# A helical minibinder against ZnuA

The target was ZnuA, the zinc-binding protein of a bacterial high-affinity zinc uptake system. Its site was a mostly helical surface with adjoining loop residues, faced by both helices of a 64-residue minibinder.

Target sequence: MFNPRAAALCALLFATPAMADVPRVVTDIAPVHGLVSKVMQGLGTPHLIVRPGASPHDHDLRPSDAGALQSADAVFWIGTALTPQLESRIETLAGSAVSVQLLNLPGTETLAFRLGATFGPDDHGHDADTPAPGTAPDHDHDHDHDQSGTDPHAFLSPDNARLWLGEIASTLSGLDPENAAIYVANAAAGQAEIDTVVAEIEPTLAALSDVRYVVFHDAYQYFERRFGLAPIGAINLSDASDPSPTRLDAMRAATKGQNVVCAFSEPQFNPGLIAAVFGGTDTKTAVLDPLGTAIPIGPGFYPALLRDLAQGMADCL

Starting binder sequence: SEEREIVKEIIKILARIMRALERRAKEIEDSGGGNEEEARRLREIAEDILKIIMELFRIKDALQ

Predicted structure:
């Protein structure tokens, strides 16, 4: 006579060692930290280098950041297109860790940076290996980083986030085979949460496809492409610096008479720059945040980021 | 270059020292024995080492 409850007790005892030896993981930005936190849920917590409210172009590490890199088993980060100085720091401090540049993973959708004062109907970013028609000289040669390169905001694509959850789980399962079933189950749960949020927000965003708006900087291309949205343009094409007075004048001229419903600012940039373009007009202003600085970091972060962006757009448009 | 590799190795050594100091400061704080001034001094030294590390990264990256 064999008792099935005795078999269940043995399974519980087998599960307890899973708490002892999880990989030490470092992440660059809150959206990546959120995806990794979801995969690691119930086992451990990754380290975050770029704190909420800090620029991804921050050149200074904290002692805890340098220590986390030195002890890391894995580093998940967008890649050199977003944080070029982090490559040197990972090579030097985390040389024995698995380094995963999410932007470079097979199957990741990438888009080229959009250019110009306003975006035309065909400005969806170019494939990096496609010859760019019309690199004709632009007289407002702003001092922007990575203008000819890959747009690093790929984390705002829900499809990329779904892919990356699977790749994070695969990487952590290789480093920690004892917990592989947990990583895989957590990744699948994260993918289902993304699918639920996408289904929730898609009808609302589809209704906004004809509304004319401007963004502060061109961070939302991947989100916009996924949901059929298109801004008229961006006030700032650079993540690293404020726009020139010439850029602001070009944007004001290009949007004059265009019935712009909303201009989206960001928490990290000077709100006076929006006012310089749209002051004295009927254009509404609102805040979008591509890094979700007000959202608690952790396993719930990424679904909340998608909702926050969708809500911010729906409230102003 | 050989200079770039030398700077890289110095950064690694300093980072290990900094981590040891941070770990020791944490041990003192967790013990609760009234040694908080020693832990604070260790953390200050770790911060100074970090400033040096950041300057060495700038030098290393300029050496190409």
């Amino acid at each position: 006579m064999f008792n099935p409850r005795a078999a269940a007790l043995c399974a519980l005892l087998f599960a307890t060692p899973a708490m002892a030896d999880v990989p030490r993981v470092v992440t660059d930005i809150a959206p990546v930290h959120g995806l990794v936190s979801k995969v690691m849920q119930g086992l451990g917590t990754p380290h975050l280098i770029v704190r909420p409210g800090a620029s991804p172009h921050d050149h200074d590490l904290r002692p805890s950041d340098a220590g986390a890199l030195q002890s890391a088993d894995a580093v998940f980060w967008i890649g050199t297109a977003l944080t070029p100085q982090l490559e040197s720091r990972i090579e030097t401090l985390a040389g024995s860790a698995v380094s995963v540049q999410l932007l470079n993973l097979p199957g990741t959708e990438t888009l080229a940076f959009r250019l110009g004062a306003t975006f035309g109907p065909d400005d969806h970013g170019h494939d990096a290996d496609t010859p760019a028609p019309g690199t004709a000289p632009d007289h407002d040669h702003d001092h922007d980083h990575d203008q000819s390169g890959t747009d690093p905001h790929a984390f705002l694509s829900p499809d990329n986030a779904r892919l990356w959850l699977g790749e994070i789980a695969s990487t952590l399962s290789g480093l920690d085979p004892e917990n592989a079933a947990i990583y895989v189950a957590n990744a699948a749960a994260g993918q289902a949460e993304i699918d639920t949020v996408v289904a929730e927000i898609e009808p609302t965003l589809a209704a906004l496809s004809d509304v004319r708006y401007v963004v502060f900087h061109d961070a939302y291309q991947y989100f916009e492409r996924r949901f059929g949205l298109a801004p008229i343009g961006a006030i700032n094409l650079s993540d690293a610096s404020d726009p020139s007075p010439t850029r602001l004048d070009a944007m004001r001229a290009a949007t004059k008479g265009q019935n712009v419903v909303c201009a989206f600012s960001e928490p990290q940039f000077n709100p006076g720059l929006i006012a310089a373009v749209f002051g004295g007009t009927d254009t509404k202003t609102a805040v979008l945040d591509p890094l979700g600085t007000a959202i608690p970091i952790g396993p719930g972060f990424y679904p909340a980021l998608l909702r926050d962006l969708a809500q911010g757009m729906a409230d102003c448009l | 270059s050989e200079e770039r590799e030398i700077v890289k190795e110095i950064i690694k050594i300093l980072a290990r020292i900094m981590r040891a100091l941070e770990r020791r400061a944490k041990e003192i704080e967790d013990s609760g024995g009234g040694n908080e001034e020693e832990a604070r001094r260790l953390r200050e030294i770790a911060e100074d080492i970090l400033k040096i590390i950041m300057e060495l990264f700038r030098i290393k990256d300029a050496l190409q």

Every structure and every effect on binding described here was computed, not measured.

At the start, binder Met18, Glu22 and Leu50 gathered around target Pro63, while binder Phe57 lay against target Arg89, Thr92 and Leu93. Each trial was made on the working design, meaning the best one so far, and compared with it.

## Helix 1 beside target Gln70

Trial 1, R16K, was flagged as a change that might leave predicted affinity where it was. Arginine and lysine both made a backbone hydrogen bond with target Gln70, which suggested that the side chain mattered little to that bond. Binder Arg16 stayed.

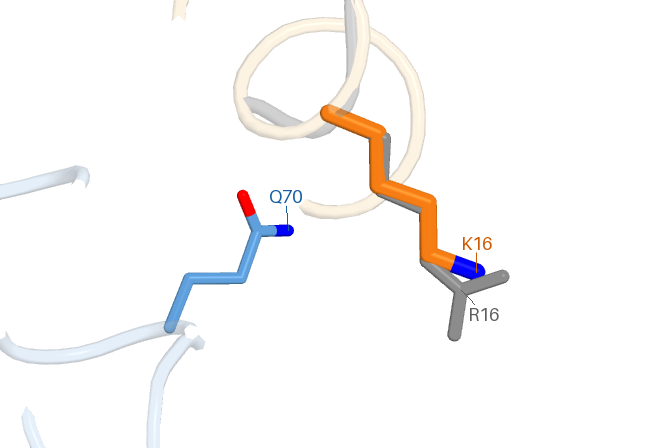
R16K beside target Gln70, with the old side chain in gray, the new one in orange and the target in blue. Only one of the repeated predictions is pictured each time, with dashes for its possible hydrogen bonds; the text goes by what most predictions agree on, which may be fewer bonds.

With K12L introduced in trial 2, binding was predicted to stay about the same. Leucine kept the backbone hydrogen bond with target Gln70 but gave up lysine's contact with target Thr92, and binder Lys8 stopped packing against target Glu91. These losses appeared to cost little, and the change was set aside.

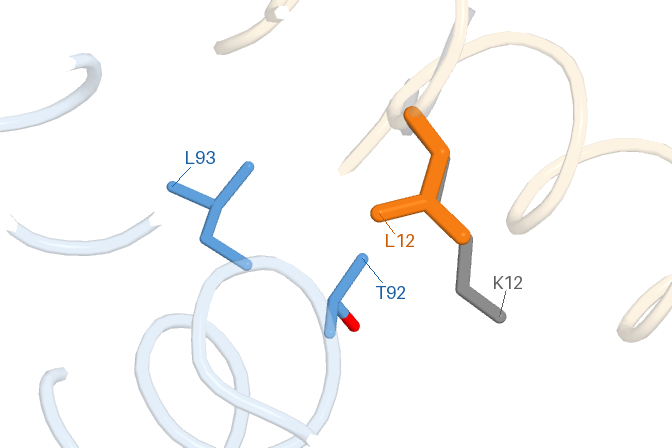
K12L with target Thr92 and Leu93.

## Both helices near target Arg89, Thr92 and Gln70

Modelled binding rose in trial 3, given M54E. On helix 2, the methionine had rested against target Leu61. Glutamate instead formed a salt bridge with target Arg89, although it also came near the like charge of target Asp60. Binder Lys60 gained a salt bridge with target Glu91, while binder Lys8 lost its packing there. The new charge pairs plausibly outweighed both the repulsion and the lost hydrophobic contact. M54E entered the working design.

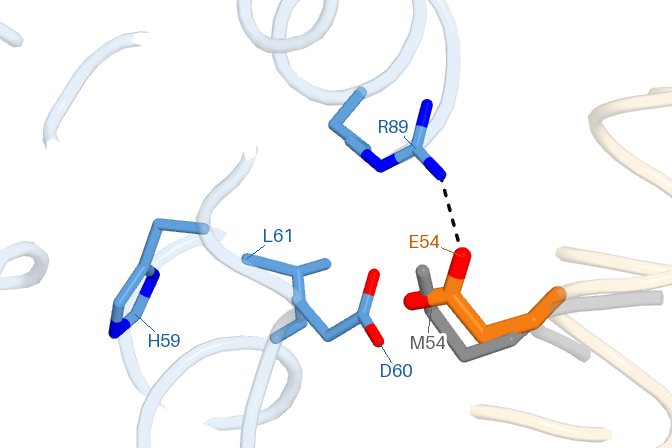
M54E among target His59, Asp60, Leu61 and Arg89.

For K12R, in trial 4, binding was expected to rise. Arginine preserved both of lysine's contacts, with target Gln70 and Thr92, and added a hydrogen bond to the backbone of Thr92. Its longer reach and extra donors probably supplied a bond that neither lysine nor leucine had made. The change was carried forward.

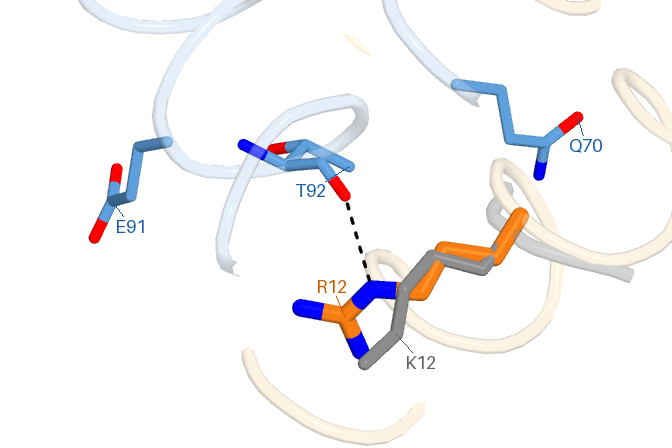
K12R with target Gln70, Glu91 and Thr92.

After R16K was tried on this updated design in trial 5, computed affinity was essentially the same. The backbone hydrogen bond with target Gln70 again survived the exchange, and the binder kept Arg16.

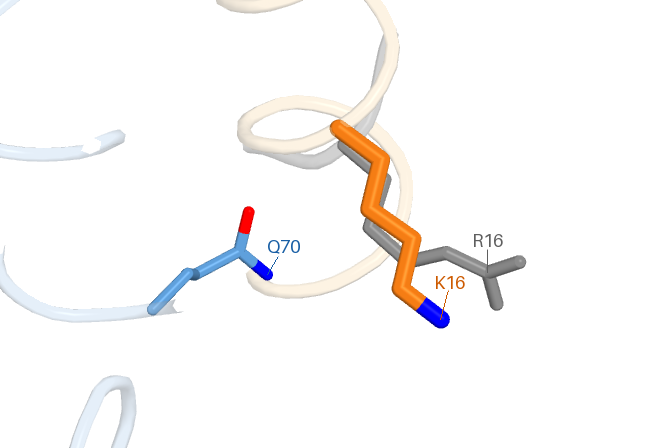
R16K next to target Gln70.

## Helix 2 along target Leu61 to Pro63

The A46R/L50K/K60E variant of trial 6 was predicted to bind far less avidly than the working design. It could not be placed reliably on the target, so only the old contacts offered clues. Binder Ala46 had had no steady partner, Leu50 had lain along target Leu61, Arg62 and Pro63, and binder Lys60 had bonded to target Ser88 and Glu91. Lysine near target Arg62 and glutamate near target Glu91 could each have been repelled, but the three changes were not separated. All were discarded.

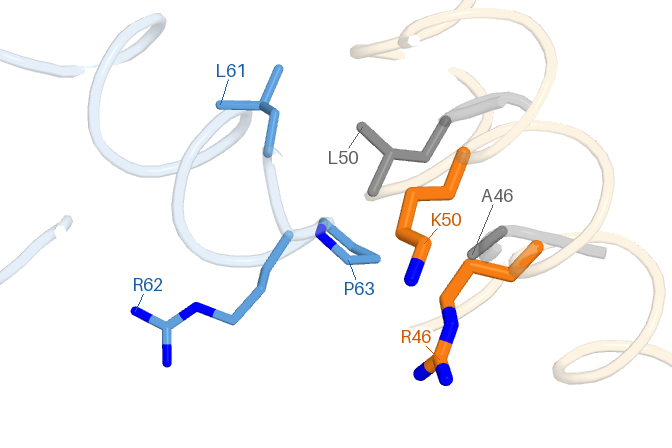
L50K and A46R with target Leu61, Arg62 and Pro63.

Trial 7, E54P, drew a flag for a predicted loss of affinity. Proline touched target Leu61 and Pro63 but could not replace the salt bridge with target Arg89, and the binder shifted. Its Arg12 traded hydrogen bonds with target Gln70 and Thr92 for a salt bridge with target Glu91, which binder Arg4 lost. New packing by binder Met18 and Leu50 did not compensate. Proline's tendency to distort helices may have added to the cost, and Glu54 was retained.

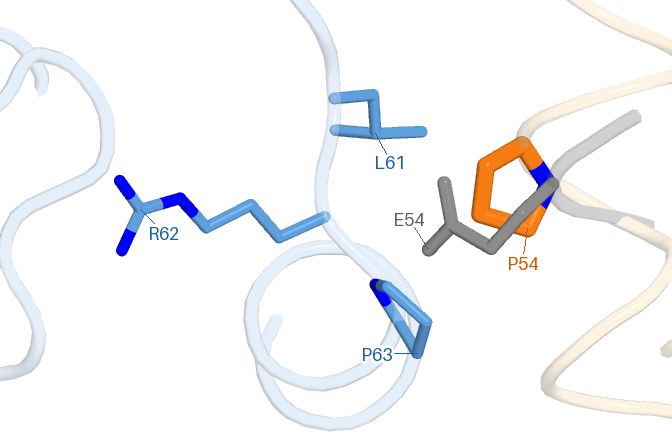
E54P with target Leu61, Arg62 and Pro63, the old binder laid onto the new pose.

## The end of helix 1 and the connecting loop

When trial 8 introduced D30E, binding was expected to remain much as before. Neither acidic side chain made steady contact with the target from this end of helix 1, so the extra length apparently had nothing to act on. The change was not kept.

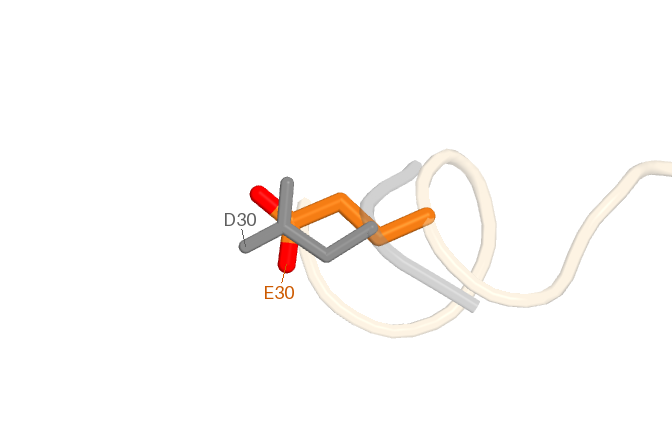
D30E, with no target residue close enough to draw.

Given G33S in trial 9, predicted binding stayed level. This loop position lay away from the target as either glycine or serine, and the working design stood.

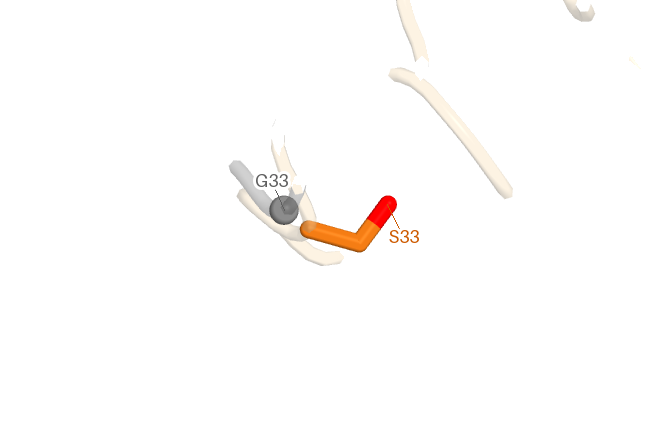
G33S, with no target residue near enough to show.

## Binder positions facing target Gly67 and Thr92

For K8P/R19S/F57A, in trial 10, modelled binding fell steeply, and no dependable bound arrangement emerged. Binder Lys8 had paired with target Glu91 and touched Thr92, binder Arg19 had met target Gly67, and binder Phe57 had covered target Ser88, Arg89, Thr92 and Leu93. Removing that broad ring and putting proline into helix 1 were both credible causes, though neither was isolated. The set was dropped.

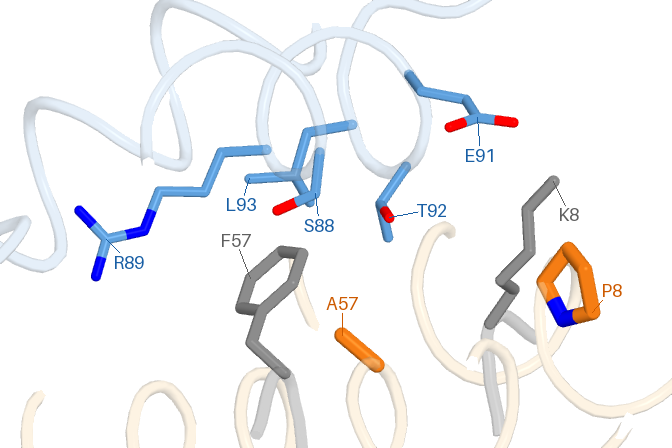
F57A and K8P with target Ser88, Arg89, Glu91, Thr92 and Leu93.

After R19L in trial 11, predicted affinity was about the same. Leucine lay against target Gly67 just as arginine had, implying that this contact did not need a positive charge. Binder Arg19 remained.

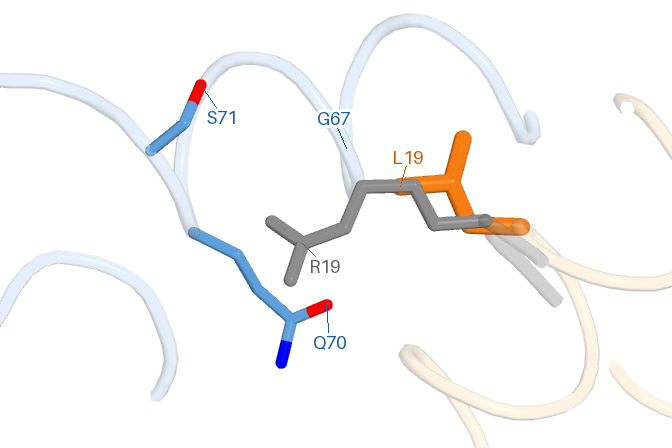
R19L with target Gly67, Gln70 and Ser71.

Trial 12's variant, R19Y/F57E/D61T, was expected to bind much less avidly than the working design, and its position on the target was uncertain. It altered the binder's contact with target Gly67, the ring beside target Leu93, and the aspartate that had hydrogen-bonded to target Ser88. A carboxylate would probably suit the ring's partly hydrophobic patch poorly. However, as in trial 10, binder Phe57 was not changed alone. None of the three changes was adopted.

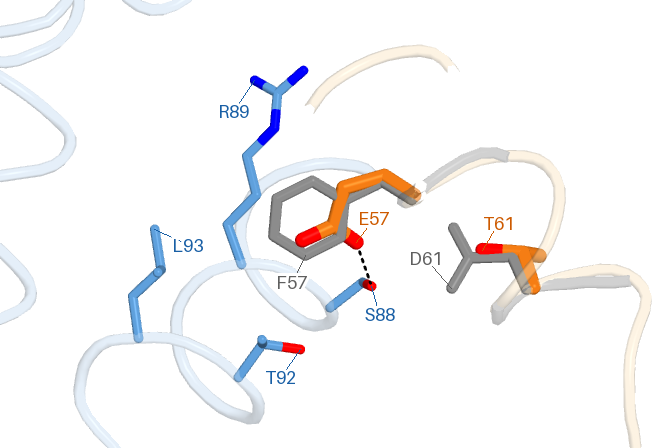
F57E and D61T with target Ser88, Arg89, Thr92 and Leu93.

## Around target Pro63

The flag on E47Y, in trial 13, was for little or no change in computed affinity. The glutamate on helix 2 had only grazed target Pro63, and tyrosine found no steady partner. Binder Arg19 gained a hydrogen bond to the backbone of target Gly67 without evident benefit, and the change was left out.

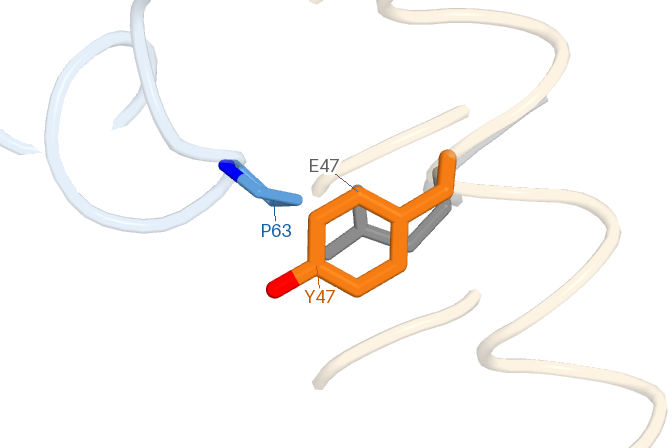
E47Y near target Pro63.

With E47Q introduced in trial 14, binding was predicted to hold. Glutamine settled more fully against target Pro63, but the similar results for three side chains suggested a tolerant position at the rim. Binder Glu47 stayed.

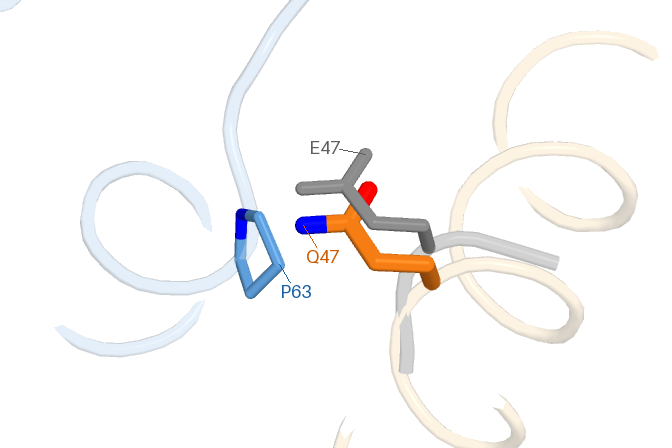
E47Q near target Pro63.

Given L50H in trial 15, modelled binding dropped. Leucine had spanned target Leu61, Arg62 and Pro63, whereas histidine touched only Leu61 and hydrogen-bonded to its backbone. Binder Glu54 also came against target Asp60, another acid. The new bond apparently did not repay the loss of broad nonpolar packing, and Leu50 was retained.

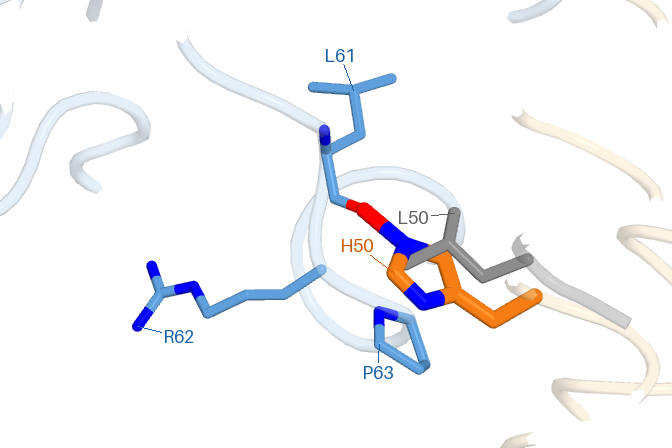
L50H with target Leu61, Arg62 and Pro63.

For R16K/M18I/I49T, in trial 16, binding was expected to rise sharply. Binder Lys16 rested against target Gln70 in place of the earlier backbone hydrogen bond. Binder Ile18 met target Pro63, as methionine had, and position 49 had no steady target contact before or after. Elsewhere, binder Ile11 reached target Leu93 and binder Arg19 reached target Ser71, while binder Arg4, Arg12 and Lys60 lost polar links to target Glu91, Gln70 and Ser88, respectively.

Helix 1 may have seated more snugly, but the contacts did not clearly explain so large a gain. R16K alone had been neutral twice and the other two changes were never tried singly, so the credit belonged to the combination, which was kept.

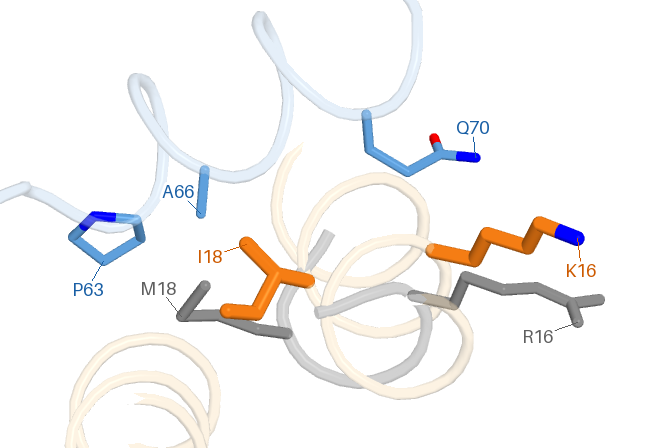
M18I and R16K with target Pro63, Ala66 and Gln70.

## The interface as a whole

The best design came from trial 16 and carried K12R/R16K/M18I/I49T/M54E. It was predicted to bind far better than the starting design, with a confidently modelled interface.

Final binder sequence: SEEREIVKEIIRILAKIIRALERRAKEIEDSGGGNEEEARRLREIAEDTLKIIEELFRIKDALQ

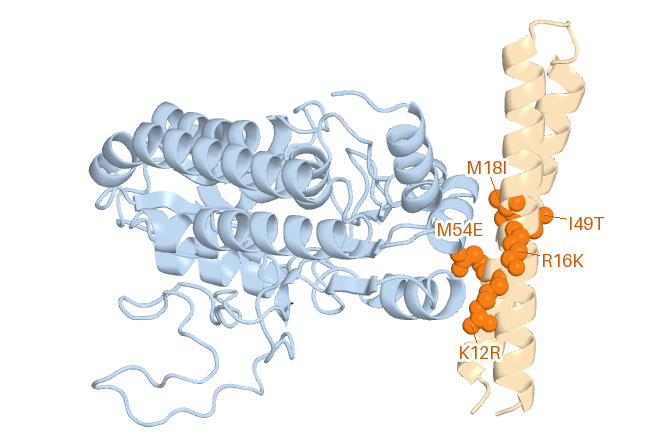
The final complex, with the target in pale blue, the binder in pale orange and the side chains that differ from the start as orange spheres.

The predictions favored nonpolar packing on two target patches. Pro63 was met by binder Leu50 and Ile18, while target Thr92 and Leu93 were covered by binder Ile11 and the aromatic Phe57. Of these four binder residues, only Leu50 was tested by a single change. Beside the patches, the predictions favored glutamate at binder position 54 to pair with target Arg89, and arginine at binder position 12 to reach the backbone of target Thr92. Binder Lys16, Ile18 and Thr49 were favored as a set.

The single changes tried at binder positions 16, 19, 30, 33 and 47 made little predicted difference. The predictions argued against histidine at binder position 50, proline at 54, and most strongly the combinations that removed Phe57 or put a charge at 50 while reversing the charge at 60.